# Fitting a minibinder to a Flavobacteriaceae outer membrane barrel

A phenylalanine on a short helix, with aspartates and isoleucine-bearing loops around it, marks the binding site on this outer membrane beta-barrel protein from Flavobacteriaceae. An 83-residue minibinder meets the site with two helices.

Target sequence: MKKLFLAAFAVFAFASVNAQEFKAGVNAGLPIGDAGDFSTFAIAVELGYLFEVSEDFQAGPTVGFNHSFGDSDIIDEDFSWLPIAAAGRFAVSEEFTLGADLGYAIGVAPDGIDSGFYYAPRVQYGVSDALDIVLAYRGISLDGISWSQITLGVEFGL

Starting binder: SEAEKERYRANLRDIVRLLRLVLKKLKKAIKEGKSKHLIEKHRRAIRIGFRQAAHTIKRSGSEKIAEEFAEDFKEIYEEFLAQ

Structure prediction before any mutation:
């Protein structure tokens, strides 16, 4: 307990010193395809650390949490994954950035839910120096099914 | 590896549980006279679950794992066809 709190504090302190490269996002959306037969709504939160590889290109690791709310008419279950990914972001203009996240979504809930390849192409619009609006397609390739959603959200610098 | 096989078993246990839950809801929807659209949505969800199971068993490459779950999927399938 105390060691976990100290680790969290150390991460926070480190992020504060390097805050211009840390990004956080909150997103909500609707299921697409097969996911719509089981769920009605989805949220995705994410944290990324992006390195400036060149003037117009950033890349780095991300971790997130994707939660789909089950359709209670069909099933009384929710579905969750923890995606770990590599992100790429390419500034195509002063306001617009294209990106993609590629990685692996670890199944979280329910117990025994499948894991799979994670892919999330996205477009970002800079509203201010600190805030982007994000439109993304977020997909997980599972055995026999693709679990996908379209999300709209915000990304901000920490 | 033994850890990989246990992961497939966990996935298949989840699919069996999911299929039984949806099947229970399907029976209730039919009994309550719900719309054809909703009943078909249940049937589609069950067919997707069987597809997931088939792919998982195939990917496991294990006849032993297939045999372990055969009775569960047979029971679910027969009950589904009765609907």
């Amino acid at each position: 307990m105390k060691k976990l709190f100290l680790a969290a504090f150390a991460v926070f302190a480190f992020a504060s010193v390097n805050a211009q490269e840390f990004k956080a996002g909150v997103n909500a959306g609707l299921p697409i395809g097969d996911a719509g037969d089981f769920s009605t709504f989805a949220i995705a939160v994410e944290l990324g650390y992006l390195f400036e590889v060149s003037e117009d290109f950033q890349a780095g690791p991300t971790v997130g949490f994707n939660h789909s709310f089950g359709d209670s008419d069909i099933i009384d279950e929710d579905f969750s994954w923890l995606p770990i990914a590599a992100a790429g972001r390419f500034a195509v203009s002063e306001e617009f950035t294209l990106g993609a996240d590629l990685g692996y979504a670890i199944g979280v809930a329910p117990d025994g839910i499948d894991s799979g390849f994670y892919y999330a192409p996205r477009v970002q619009y800079g509203v201010s120096d600190a805030l982007d609006i994000v439109l993304a397609y977020r997909g997980i390739s599972l055995d026999g099914i693709s679990w996908s959603q379209i999300t709209l959200g915000v990304e901000f610098g920490l | 590896s033994e850890a990989e096989k246990e992961r497939y078993r966990a996935n298949l246990r989840d699919i069996v549980r999911l299929l039984r839950l949806v099947l229970k809801k399907l029976k209730k929807a039919i009994k309550e006279g719900k719309s054809k659209h909703l009943i078909e949505k249940h049937r589609r969800a069950i067919r997707i679950g069987f597809r997931q199971a088939a792919h998982t068993i195939k990917r496991s490459g294990s006849e032993k794992i297939a045999e372990e779950f055969a009775e569960d999927f047979k029971e679910i399938y027969e009950e589904f066809l009765a609907q």

Every structure and binding outcome here is a prediction, not a measurement. Each design modifies the working design, the best so far.

## 1. Position 17

What follows from changing binder arginine 17 to glutamate, when this first-helix arginine forms a salt bridge with target Glu77?

The design ranks lower and is set aside. Glu17 finds no steady partner, and binder Asn11, Asp14 and Val22 lose contacts, although Leu38 gains target Asp73. The new negative charge probably repels Glu77.

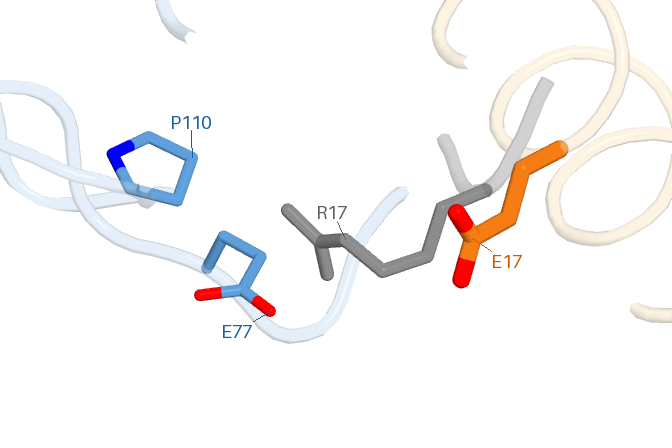
Arginine 17 to glutamate near target Glu77 and Pro110, with the old side chain gray, the new one orange and target residues blue. These views use one predicted model apiece and draw its polar contacts as dashes; the text goes by what most predictions agree on, which may be fewer bonds.

## 2. Position 14

Binder Asp14, on the first helix, rests against target Gly112. How does aspartate 14 to valine fare?

Computed binding goes up, making this the working design. Val14 keeps Gly112 and adds target Pro110, which binder Leu18 also reaches. A nonpolar side chain likely suits this proline and glycine loop better than a carboxylate, especially with target aspartates nearby.

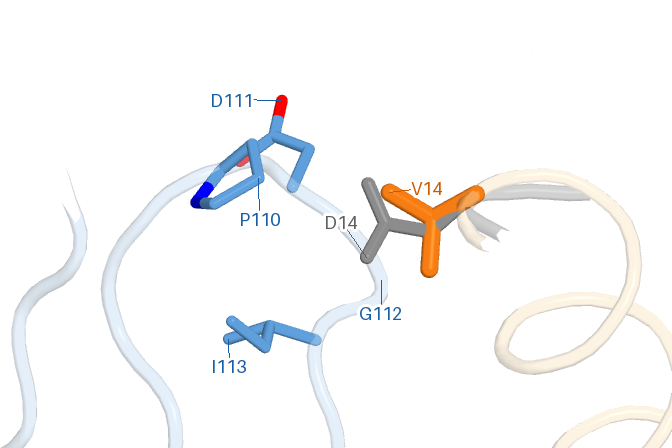
Aspartate 14 to valine beside target Pro110, Asp111, Gly112 and Ile113.

## 3. Position 52

On the binder's second helix, Gln52 leans on target Ile145. What does glutamine 52 to histidine do?

The modelled interface improves, and the substitution is kept. His52 retains Ile145, reaches target Asp114 and Asp143, and hydrogen-bonds to the Asp143 backbone. The ring seems to supply both a packing surface and a well-placed polar group.

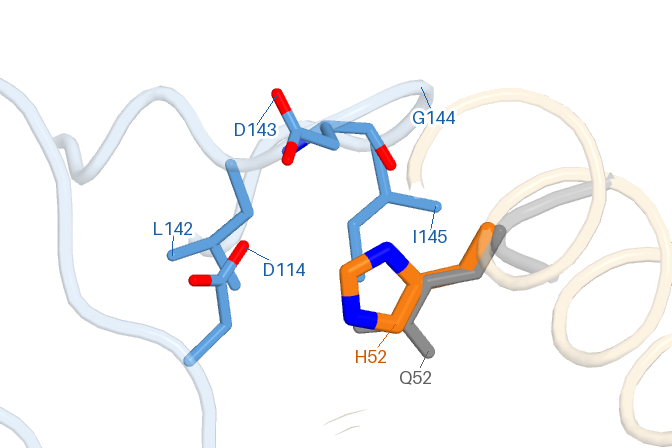
Glutamine 52 to histidine among target Asp114, Leu142, Asp143, Gly144 and Ile145.

## 4. Position 55

One turn along, binder His55 lies against target Asp143 and Gly144. What is the effect of histidine 55 to phenylalanine?

It is predicted to be tolerated, without gain, so histidine stays. Phe55 touches the same residues, suggesting that either ring can cover this surface.

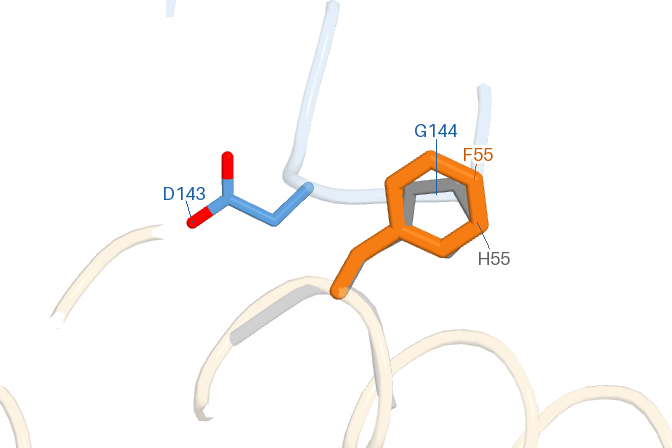
Histidine 55 to phenylalanine beside target Asp143 and Gly144.

## 5. Position 51

Binder Arg51, on the second helix, makes a salt bridge with target Asp34 and a hydrogen bond to the backbone of target Gly144. What about arginine 51 to phenylalanine?

Computed binding goes down sharply, and arginine is retained. Phe51 merely rests on Gly144. Its ring has no charge or hydrogen-bond donor, so the likely cost is the lost polar link between separate parts of the target.

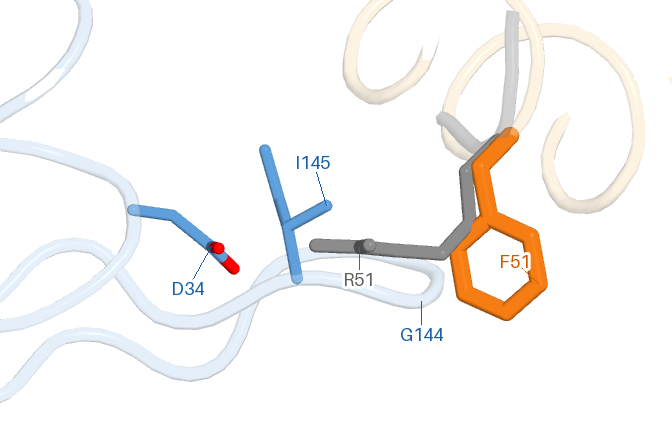
Arginine 51 to phenylalanine near target Asp34, Gly144 and Ile145.

## 6. Positions 43, 45, 49 and 56

The binder's second helix receives arginine 43 to lysine, alanine 45 to proline, glycine 49 to leucine and threonine 56 to lysine. Beforehand, Ala45 touches target Phe38, Thr56 grazes target Asp143, and the others have no steady partner. How does the combination compare?

It ranks higher and becomes the working design. Pro45 nestles against target Asp37, Phe38 and Ile74, while Leu49 also meets Phe38. Lys56 forms salt bridges with target Asp114 and Asp143, and Lys43 stays unengaged. Binder Leu18 trades target Pro110 for Phe79. Fuller nonpolar cover of Phe38 and better charge pairing may both help, but no single substitution can be credited.

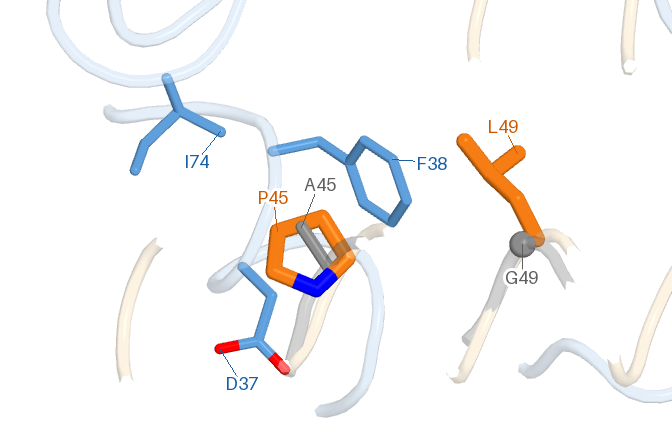
Alanine 45 to proline and glycine 49 to leucine beside target Asp37, Phe38 and Ile74.

## 7. Position 21

Binder Leu21, on the first helix, contacts target Ile75. Does leucine 21 to isoleucine make a difference?

The ranking hardly moves, and leucine remains. Ile21 still meets Ile75, though binder Leu18 and Lys25 lose target Phe79 and Asp73, respectively. Either isomer apparently provides enough hydrophobic contact.

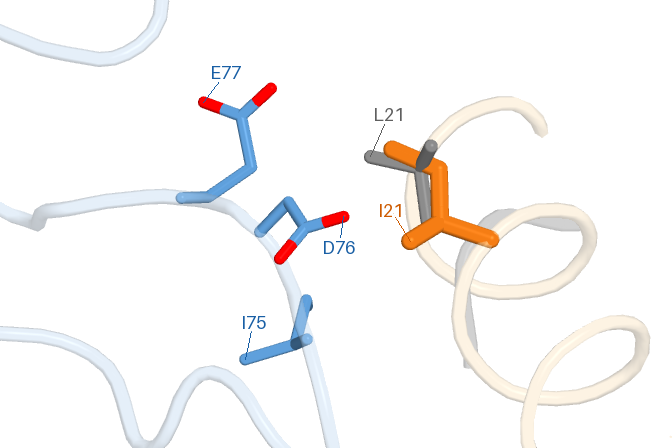
Leucine 21 to isoleucine near target Ile75, Asp76 and Glu77.

## 8. Positions 17, 44, 51 and 59

These binder arginines form salt bridges with target Glu77, Asp37, Asp34 and Asp143, respectively. What results from combining arginine 17 to lysine, arginine 44 to alanine, arginine 51 to glutamine and arginine 59 to glutamine?

The design ranks far worse and is dropped. It cannot be placed reliably on the target, so its contacts are unknown. Removing so much positive charge opposite an acidic surface is a plausible cause. Design 5 makes the loss of Arg51 a suspect, but the blame cannot be divided here.

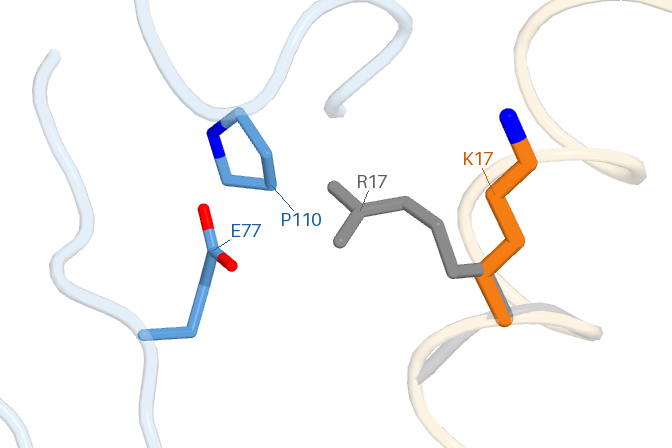
Arginine 17 to lysine near target Glu77 and Pro110, with the variant laid onto the earlier design's pose.

## 9. Position 17

Binder Arg17 pairs with target Glu77 in the working design. How does arginine 17 to histidine turn out?

Computed binding is essentially level, and arginine stays. His17 only brushes Glu77, so the salt bridge appears dispensable. This suggests that design 1 suffers more from adding an acid than from losing arginine.

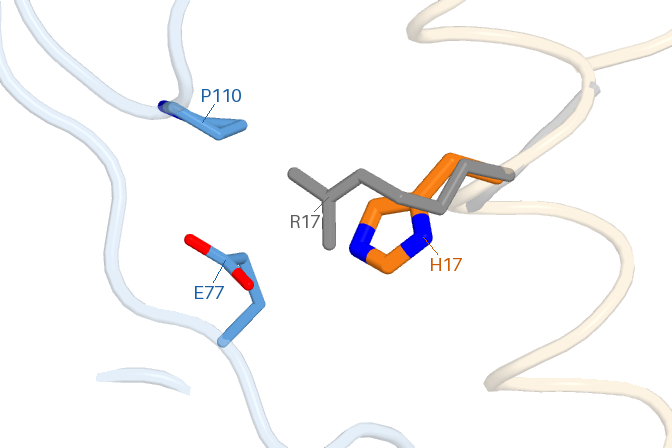
Arginine 17 to histidine near target Glu77 and Pro110.

## 10. Position 44

Binder Arg44, on the second helix, lies against target Asp37 and forms a salt bridge with it. What does arginine 44 to alanine do alone?

The substitution is predicted to be tolerated, but is not adopted. Ala44 still touches Asp37, and binder Leu38 picks up target Asp73. The bridge seems to add little, and its loss alone does not explain design 8.

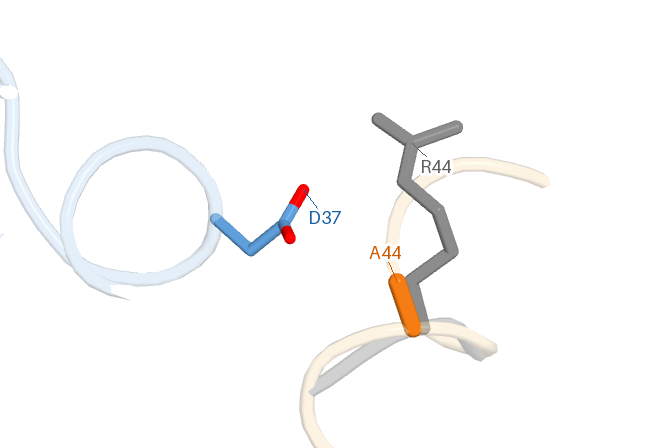
Arginine 44 to alanine beside target Asp37.

## 11. Position 56

Binder Lys56 forms salt bridges with target Asp114 and Asp143. What comes of lysine 56 to valine?

The design ranks about the same, so lysine is kept. Val56 scarcely reaches Asp114, and binder His52 loses its packing against Asp143. However, binder Arg59 now pairs with Asp114, which may compensate.

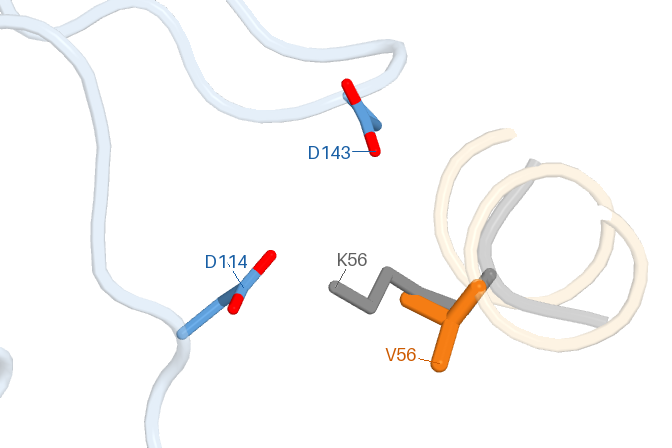
Lysine 56 to valine near target Asp114 and Asp143.

## 12. Position 59

Further along the second helix, binder Arg59 packs against target Asp143 and pairs with its charge. How does arginine 59 to tryptophan compare?

The modelled interface holds steady, and the working design is unchanged. Trp59 keeps the packing without the salt bridge. Binder Lys56 still pairs with Asp143, perhaps making another positive charge redundant.

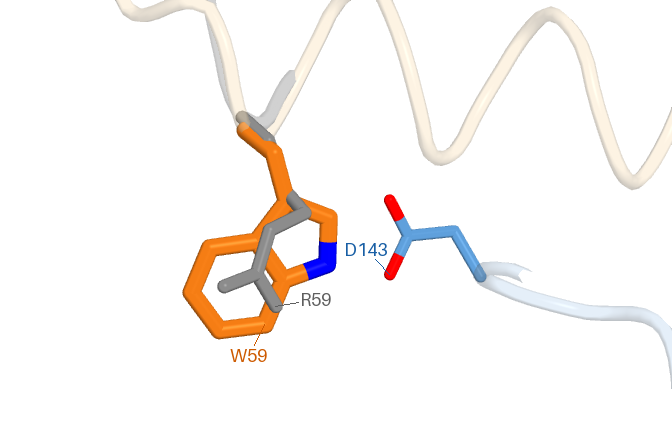
Arginine 59 to tryptophan beside target Asp143.

## 13. Position 14

Binder Val14 sits on target Pro110 and Gly112. Where does valine 14 to leucine lead?

Computed binding shows no clear change, and valine stays. Leu14 additionally reaches target Ile113, while binder Asn11 loses its packing on target Asp114 and binder Leu18 loses target Phe79. These shifts may cancel, and both nonpolar residues seem to suit the loop.

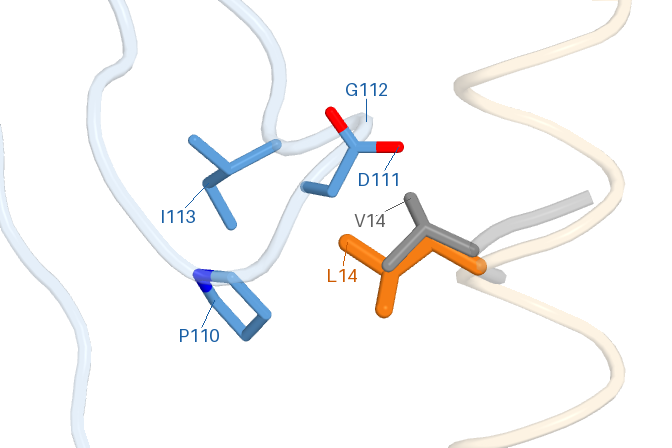
Valine 14 to leucine beside target Pro110, Asp111, Gly112 and Ile113.

## 14. Position 48

Midway along the second helix, binder Ile48 touches target Asp34, Asp37, Phe38 and Ile145. What happens with isoleucine 48 to lysine?

This is predicted to be tolerated, with no advantage, and isoleucine remains. Lys48 gives up Phe38 and Ile145 but forms salt bridges with both aspartates. At this boundary between nonpolar and acidic surfaces, charge pairing apparently can replace hydrophobic packing.

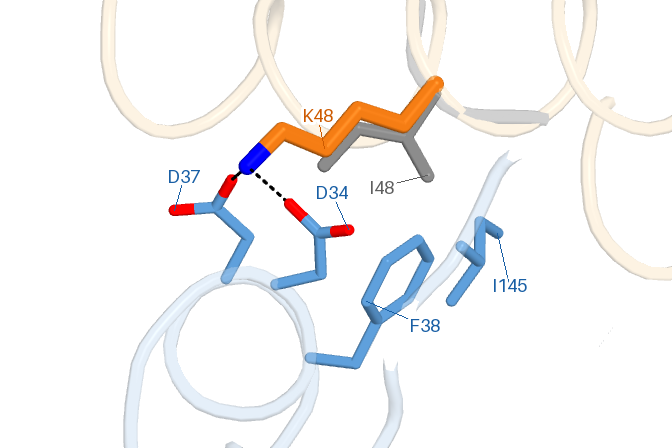
Isoleucine 48 to lysine among target Asp34, Asp37, Phe38 and Ile145.

## 15. Position 45

Binder Pro45 contacts target Asp37, Phe38 and Ile74. What is the result of proline 45 to methionine?

The modelled interface deteriorates greatly, and proline is retained. Met45 keeps Phe38 but exchanges Asp37 and Ile74 for target Ile75, and nearby binder contacts shift. Since alanine is also accommodated here, the longer side chain probably crowds a space suited to compact residues.

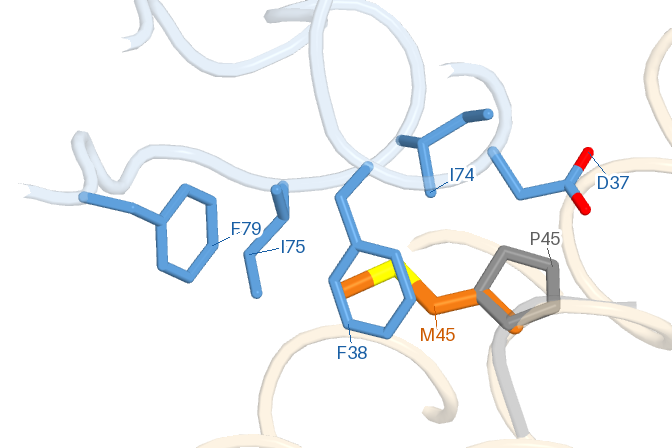
Proline 45 to methionine among target Asp37, Phe38, Ile74, Ile75 and Phe79.

## The best design

Design 6 is the best overall, ranking far above the start with a confidently predicted interface. It carries Val14, Lys43, Pro45, Leu49, His52 and Lys56.

Final binder: SEAEKERYRANLRVIVRLLRLVLKKLKKAIKEGKSKHLIEKHKRPIRILFRHAAHKIKRSGSEKIAEEFAEDFKEIYEEFLAQ

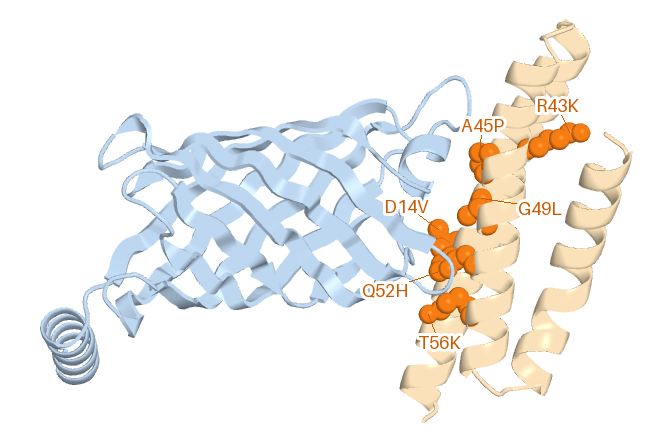
The final complex, with the target pale blue, the binder pale orange and side chains that differ from the start as orange spheres.

## What this target wants

The predictions favor nonpolar contacts bordered by polar and positive side chains. On the binder, they favor valine or leucine at 14 against target Pro110 and Gly112, a compact residue at 45 beside target Phe38, arginine at 51 linking target Asp34 and Gly144, and histidine at 52 reaching the backbone of target Asp143.

Binder Leu49 adds cover for Phe38, while binder Leu18, Leu21 and Val22 surround target Ile75, although only position 21 among these is tested alone. Binder position 48 accepts isoleucine or lysine, and 55 accepts histidine or phenylalanine.

The salt bridges from binder positions 17, 44, 56 and 59 each appear individually expendable. The predictions argue against acids at 14 or 17, a long side chain at 45, phenylalanine at 51, and replacing the interface arginines all at once.